Interviewer: The target is peroxynitrite isomerase from Mycobacterium sp., or possibly one domain of it: MTAPQEPEDAAGSIFSTSGDRAVADAAERAKVTASRNIPVFDDLPLPADTANLRKGVDFNDALLALLPLVGVWRGEGEGRGPHGDYRFGQQIVVSHDGGDYLNWEARSWRLTESGEYDRVGLRETGFWRFVSDPADPSESQAIELLLAHSAGYIELFYGHPRNQSSWELVTDALARSKSGMLVGGAKRLYGIVEGGDLAYVEERVDADGGLVPHLSARLARYVG

The starting design is an 83-residue minibinder: GITYEIQEKKGKVIVLFYDEDGNTIGIFPFDKNVDDEDLLEEYLEMVREFLRNQFGEDDDDEDSESARLFRELEPPLLRALRS

Predicted complex (target, then binder):
């Protein structure tokens, strides 16, 4: 039985040129591919997004009621569906570029009962806005949250801050593609809880027309 | 260590906390002109609980890191909240 033989470097050569050549070739390939890999974002006439209040442009004062949401959040939650309960992990990035809107990007993944990664979950992304309430512009301001869901639907939430650290939203409008997931309207309550974590619950209208618990999660601020 | 900043904007007092690398680790926007003692204590307790969590502390200990930092920030915070 013969053992496998691996190729060996040029043994016995004091000055191996094969390693120097490989480094030179890699450097040359990097020069050729640099422009097609990553555009330099500094050549846009736009400020960069930031989730760090000490970096980038100043936060827009019109959004101060939403300020505690800014950051990178990571944690876990539970979902309830017609086929039973499940666990998920989630990251939410809340960033701004100084405009009068707040970027929102949520990514999730399903967990097994033992807490291990199972599979990719759903995504939602969009913008929070904080505007004069059209029904009562003299009394209060309102939240609009515009979301696109990877499951094939778009969702407009309308809501209000409940206090300095919590926000209540309800679905104002839904639309879906022909292949998109059919969902009912929802209620969401987001809050910064003791210790500084972001927590939320969502209820959603089910097939019977009842508003039932759907999601809950608690996410810590991620700082690297 | 943990640093902080107190800002006053649009009738709010905003307390910001940062880690050693300058990352934001806590944000507390409070209403200005607080003359309700229960509300004032609620604001202060939110900050105290946050600091205890950041230092991994379970209870009040006047010699703790969180208690020392809170004593440092409390006077300017109270002044801003009551102004």
């Amino acid at each position: 039985m013969t053992a496998p033989q691996e190729p060996e470097d040029a043994a016995g050569s004091i000055f191996s040129t094969s390693g120097d050549r490989a480094v030179a070739d890699a450097a040359e390939r990097a020069k050729v591919t640099a422009s097609r890999n990553i555009p330099v974002f500094d050549d846009l006439p736009l400020p960069a997004d930031t989730a760090n209040l000490r970096k980038g442009v100043d936060f827009n004062d019109a959004l101060l009621a939403l300020l505690p949401l800014v950051g990178v959040w990571r944690g876990e939650g539970e979902g309830r569906g017609p086929h039973g309960d499940y666990r998920f992990g989630q990251q939410i990035v809340v960033s701004h570029d100084g405009g009068d809107y707040l970027n929102w990007e949520a990514r999730s993944w399903r967990l097994t009962e033992s807490g291990e990664y199972d599979r990719v979950g759903l995504r939602e992304t969009g913008f929070w806005r904080f505007v004069s309430d059209p029904a009562d512009p003299s009394e209060s301001q309102a939240i609009e949250l515009l979301l696109a869901h990877s499951a094939g639907y778009i969702e407009l939430f309308y809501g209000h801050p409940r206090n300095q650290s919590s926000w209540e939203l309800v679905t104002d409008a839904l639309a879906r593609s022909k292949s998109g997931m059919l969902v009912g309207g929802a209620k969401r309550l987001y809050g910064i809880v003791e210790g500084g974590d972001l927590a939320y619950v969502e209820e959603r209208v089910d097939a019977d027309g009842g508003l039932v618990p759907h999601l809950s999660a608690r996410l810590a601020r991620y700082v690297g | 260590g943990i640093t902080y900043e107190i800002q006053e904007k649009k009738g709010k007092v905003i307390v910001l906390f940062y880690d050693e690398d300058g990352n934001t680790i806590g944000i507390f926007p409070f209403d200005k002109n607080v003359d309700d003692e229960d509300l004032l204590e609620e604001y202060l307790e939110m900050v105290r609980e946050f600091l205890r969590n950041q230092f991994g502390e379970d209870d009040d200990d006047e010699d703790s890191e969180s208690a020392r930092l809170f004593r440092e920030l409390e006077p300017p915070l109270l002044r801003a909240l009551r102004s």

Where does it sit?

Designer: Its strands cover a hydrophobic patch formed by target Leu53, Leu67 and Pro68, with Arg54 nearby, and its first helix meets the target loop carrying Glu194 and Gly195. Every structure and binding outcome here is computed rather than measured.

Interviewer: Each variant builds on the best design so far, the template. Suppose we mutate binder glycine 22 to aspartate. What happens?

Designer: Predicted binding improves greatly. This loop glycine only grazes the target, whereas aspartate forms a salt bridge with target Arg54 and a backbone hydrogen bond to Asn52. Pairing opposite charges probably anchors the loop. Asp22 enters the template.

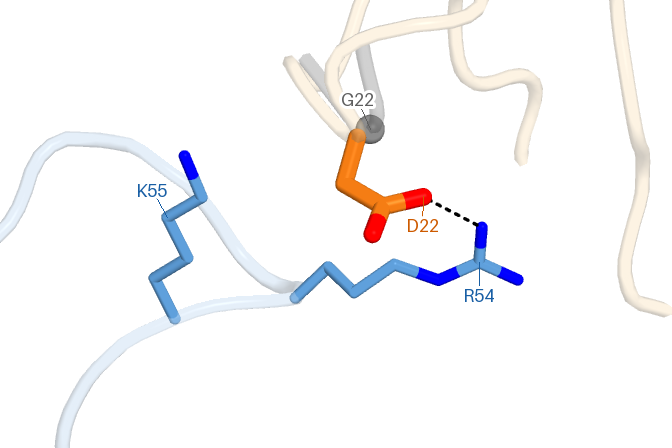
Glycine 22 to aspartate, with the old residue gray, the new orange, and target Arg54 and Lys55 blue. The close-ups each come from a single predicted structure, whose polar contacts are dashed; the text goes by what most predictions agree on, which may be fewer bonds.

Interviewer: Is tyrosine 18 to arginine worth keeping?

Designer: No, predicted binding declines. Both side chains reach from the second strand to target Arg54, but arginine brings a like charge and probably repels it. The binder shifts, and its Lys9 loses a salt bridge with target Asp61.

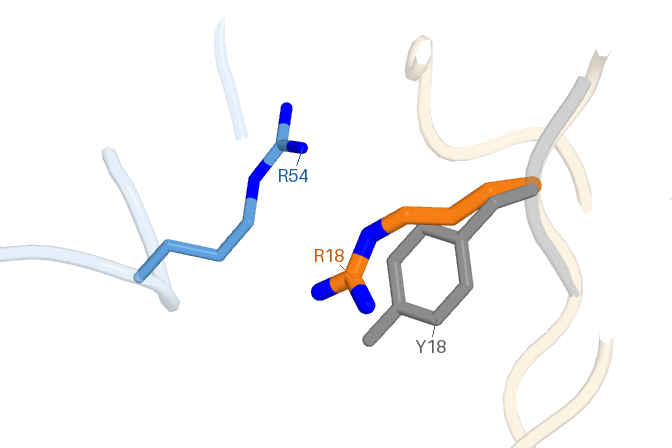
Tyrosine 18 to arginine beside target Arg54, with the old binder overlaid on the new pose.

Interviewer: What does tyrosine 18 to phenylalanine bring?

Designer: Improvement, as modelled. The ring still rests against target Arg54 without its hydroxyl. Binder Glu5 gains a salt bridge to that arginine, and binder Leu16 meets target Leu53, though neither is clearly the cause. Phe18 is carried forward.

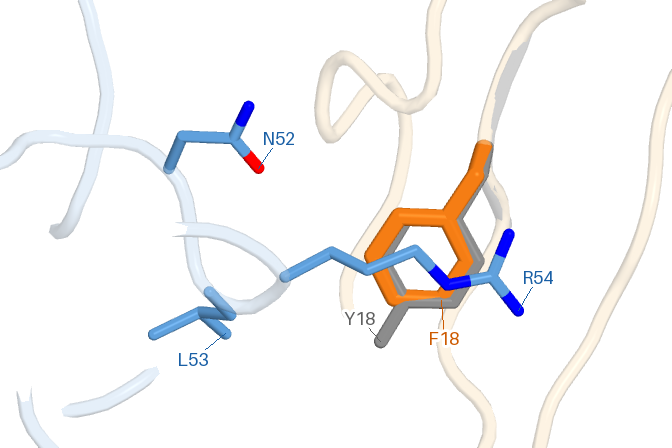
Tyrosine 18 to phenylalanine, with target Asn52, Leu53 and Arg54.

Interviewer: Is proline 29 to valine a gain or a loss?

Designer: A predicted gain, so it joins the template. On the third strand, proline touches target Pro68 and Gln164, while valine touches Leu67 and Pro68. Valine suits strands and plausibly fits the hydrophobic patch better. Binder Ile27 also reaches target Val70.

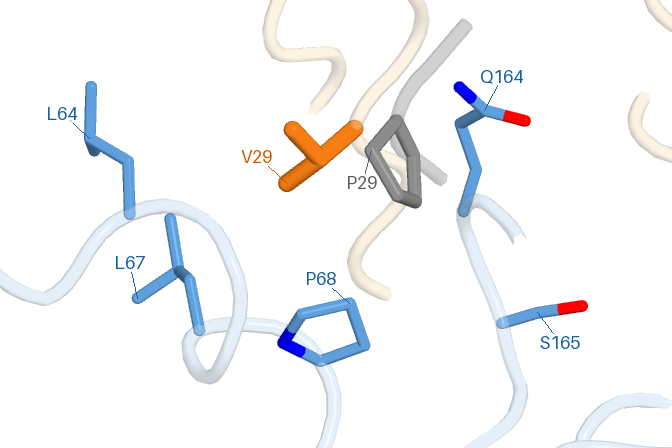
Proline 29 to valine, with target Leu64, Leu67, Pro68 and Gln164.

Interviewer: Is asparagine 23 to tryptophan favourable?

Designer: No, it is predicted to be unfavourable. This loop position keeps its contact with target Val223 and adds Asn52, so the contacts don't explain the decline.

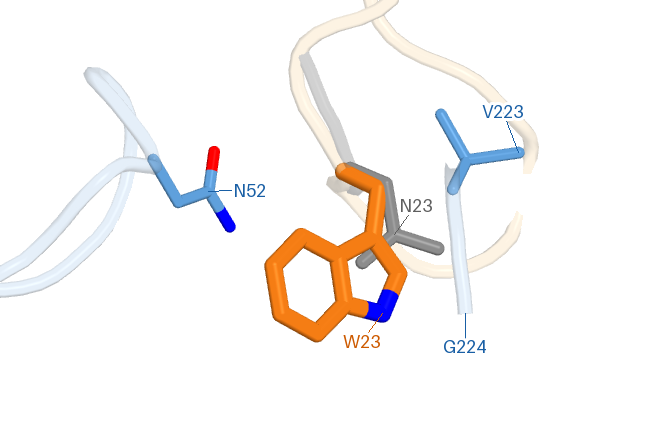
Asparagine 23 to tryptophan, with target Asn52, Val223 and Gly224.

Interviewer: Summarise the effect of tyrosine 4 to phenylalanine.

Designer: Essentially unaltered binding is expected. This first-strand tyrosine only brushes target Arg54, and phenylalanine makes no lasting contact, so little seems at stake. The template keeps tyrosine.

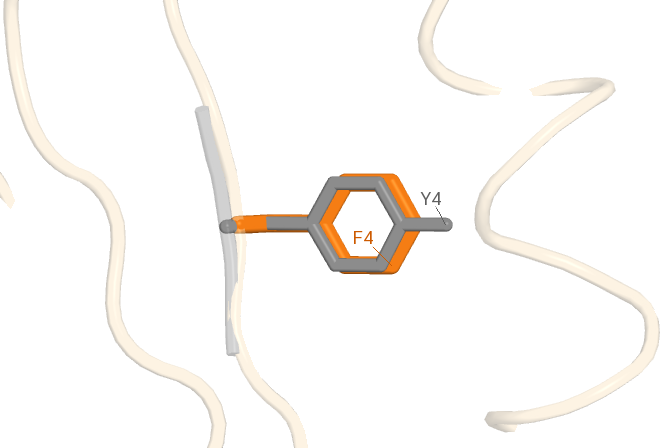
Tyrosine 4 to phenylalanine, with no target residue near enough to draw.

Interviewer: Suppose we change valine 29 to methionine. What follows?

Designer: Probably little change in modelled binding. Methionine keeps target Pro68 and trades Leu67 for Ala65 and Gln164, while binder Asn53 loses a hydrogen bond to target Gly195. The gains and losses may cancel. Valine stays.

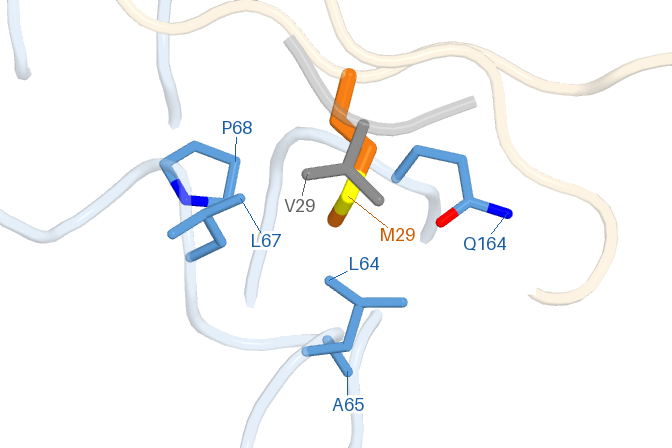
Valine 29 to methionine, with target Ala65, Leu67, Pro68 and Gln164.

Interviewer: Would threonine 24 to isoleucine, together with glutamate 49 to arginine, be worth adopting?

Designer: No, computed binding declines. The loop threonine hydrogen-bonds to target Asn52 and the backbone of Leu53, whereas isoleucine has no hydroxyl and makes only glancing contact. On the helix, arginine still touches target Glu194 and removes a like-charge pairing. I suspect the lost hydrogen bonds, but neither mutation is tried alone.

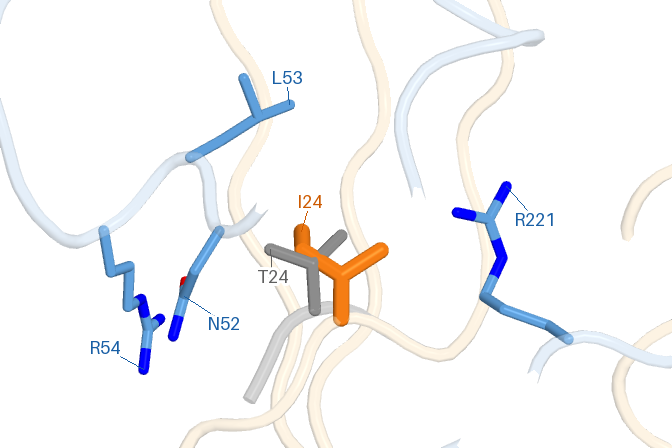
Threonine 24 to isoleucine, with target Asn52, Leu53, Arg54 and Arg221.

Interviewer: Briefly, what effect does aspartate 31 to threonine have?

Designer: Practically none is predicted. The third-strand aspartate hydrogen-bonds to target Gln164, and threonine holds no consistent contact, which suggests that bond is dispensable. The template is unchanged.

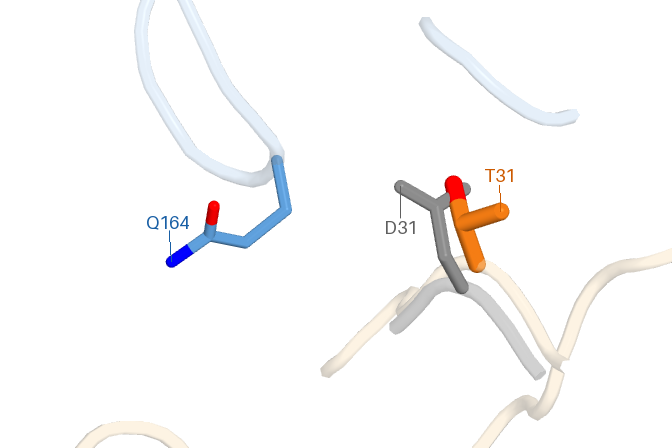
Aspartate 31 to threonine beside target Gln164.

Interviewer: Take tyrosine 43 to threonine with glutamate 49 to serine. Gain or loss?

Designer: A gain, by prediction, and both helix mutations are kept. Threonine hydrogen-bonds to target Gln164, as tyrosine does. Serine stays against target Glu194 without glutamate's negative charge and adds a hydrogen bond to the backbone of Gly195. Binder Phe30 and the backbone of Asp31 also engage target Gln164. Relieved repulsion may help, but the credit belongs to the pair.

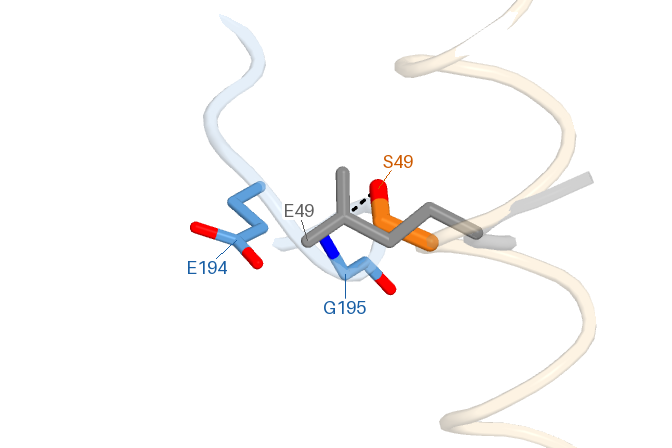
Glutamate 49 to serine, with target Glu194 and Gly195.

Interviewer: Is glutamate 5 to glutamine, plus isoleucine 25 to valine, a favourable change?

Designer: It is predicted to be neutral, and neither is retained. Glutamine gives up the first strand's salt bridge with target Arg54, so that bridge seems to matter little. On the third strand, valine preserves the hydrogen bond to target Arg221, which comes from the binder's backbone.

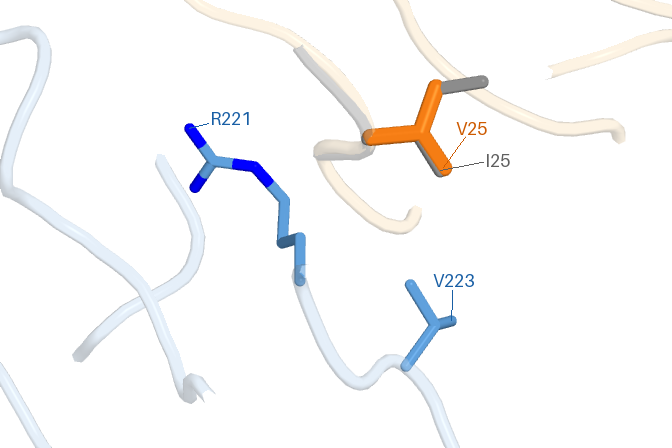
Isoleucine 25 to valine, with target Arg221 and Val223.

Interviewer: Sum up phenylalanine 50 to proline.

Designer: Greatly reduced binding is expected. Proline sits against target Gly195 and Gly196, which phenylalanine hardly reaches, but it lacks the amide hydrogen a helix needs and probably distorts this one. Binder Thr43 loses its bond to target Gln164, Ser49 its packing against target Glu194, and Ile25 its bond to target Arg221.

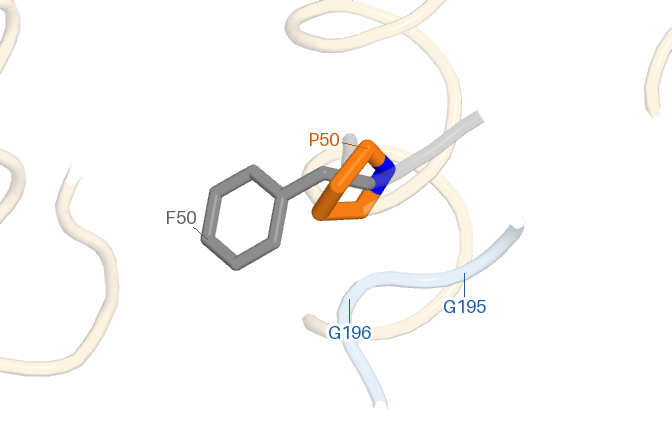
Phenylalanine 50 to proline, with target Gly195 and Gly196.

Interviewer: What would happen with phenylalanine 28 to methionine?

Designer: Binding is predicted to weaken. This third-strand ring only skims target Ile192, and methionine has no stable target contact. Binder Thr43 also loses its bond to target Gln164. Perhaps the ring supports the binder's own fold and helps position the helix.

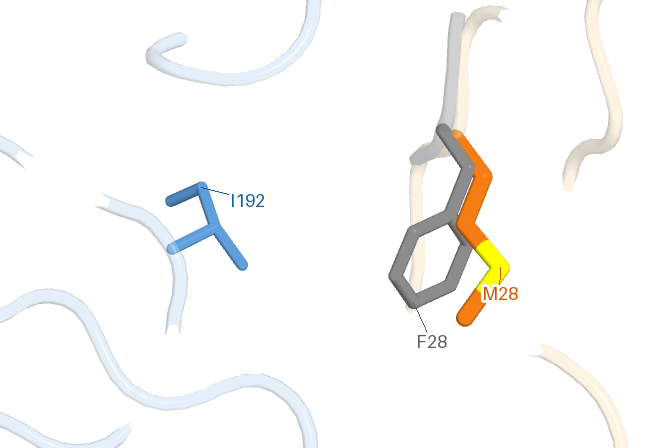
Phenylalanine 28 to methionine beside target Ile192.

Interviewer: Is changing phenylalanine 18 back to tyrosine worthwhile?

Designer: Not especially; predicted binding barely changes, so phenylalanine stays. Either ring lies against target Arg54, although binder Glu5 loses its salt bridge with tyrosine present. Phenylalanine's earlier advantage doesn't recur in this template, and the contacts don't say why.

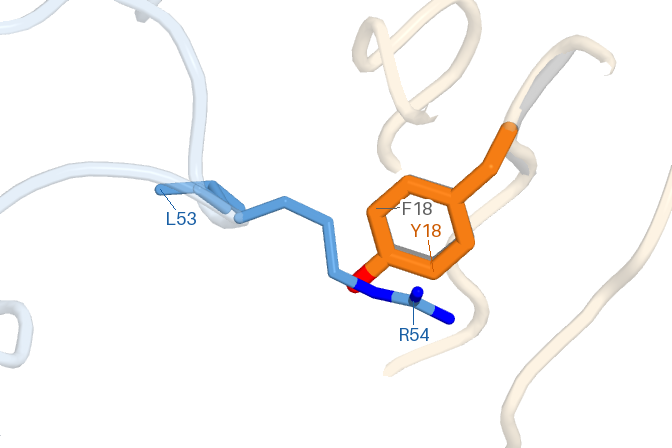
Phenylalanine 18 to tyrosine, with target Leu53 and Arg54.

Interviewer: In brief, what comes of aspartate 22 to histidine with isoleucine 27 to leucine?

Designer: A steep predicted decline. Histidine hydrogen-bonds to target Arg54 but loses the salt bridge and the backbone bond to Asn52. Leucine, on the third strand, keeps target Leu53, Leu67 and Pro68 but lets go of Val70 and Arg221. Binder Thr24 and Ile25 also lose backbone bonds to the target. The missing charge, the altered branching or both could be responsible.

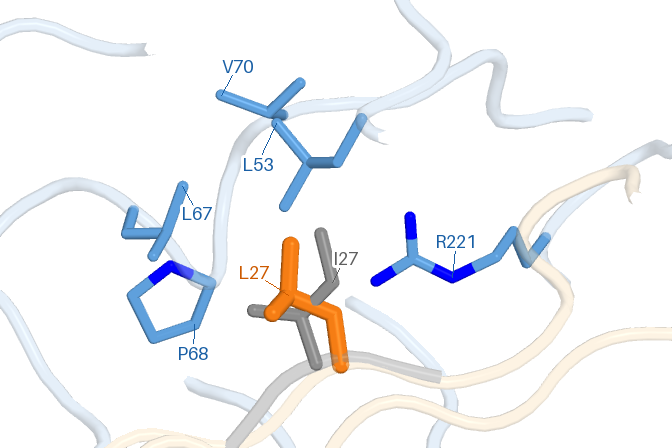
Isoleucine 27 to leucine, with target Leu53, Leu67, Pro68, Val70 and Arg221.

Interviewer: Which design comes out best overall?

Designer: The template carrying Phe18, Asp22, Val29, Thr43 and Ser49. It is predicted to bind far better than the start, with a confidently modelled interface. Its sequence is: GITYEIQEKKGKVIVLFFDEDDNTIGIFVFDKNVDDEDLLEETLEMVRSFLRNQFGEDDDDEDSESARLFRELEPPLLRALRS

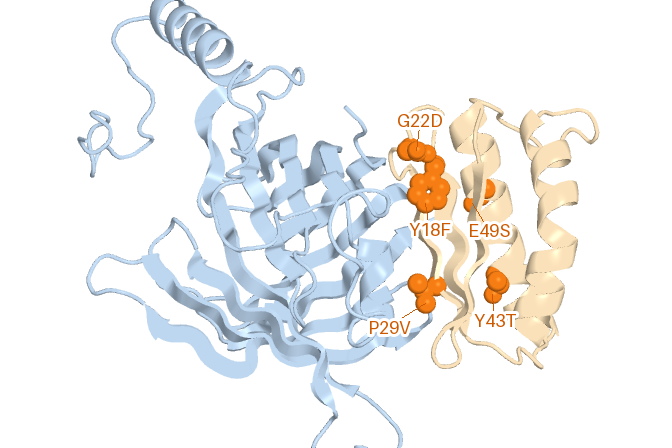
The final complex, with the target pale blue, the binder pale orange, and side chains that differ from the start as orange spheres.

Interviewer: What does this target want from a binder?

Designer: Around target Arg54, the predictions favour aspartate at binder position 22, the largest single gain, and an aromatic ring at 18. Over the hydrophobic patch they favour valine at 29, with methionine about as good.

Paired mutations give less certain support to threonine at 24 for hydrogen bonds with target Asn52 and Leu53, isoleucine at 27 for broad packing across the patch, and threonine at 43 with serine at 49, small uncharged polar residues facing target Gln164 and the Glu194 loop.

Binder positions 4, 5, 25 and 31 appear to tolerate the substitutions tried. The predictions argue against a positive charge at 18, tryptophan at 23, proline in the helix at 50, and trading the ring at 28 for methionine, even though that ring scarcely meets the target.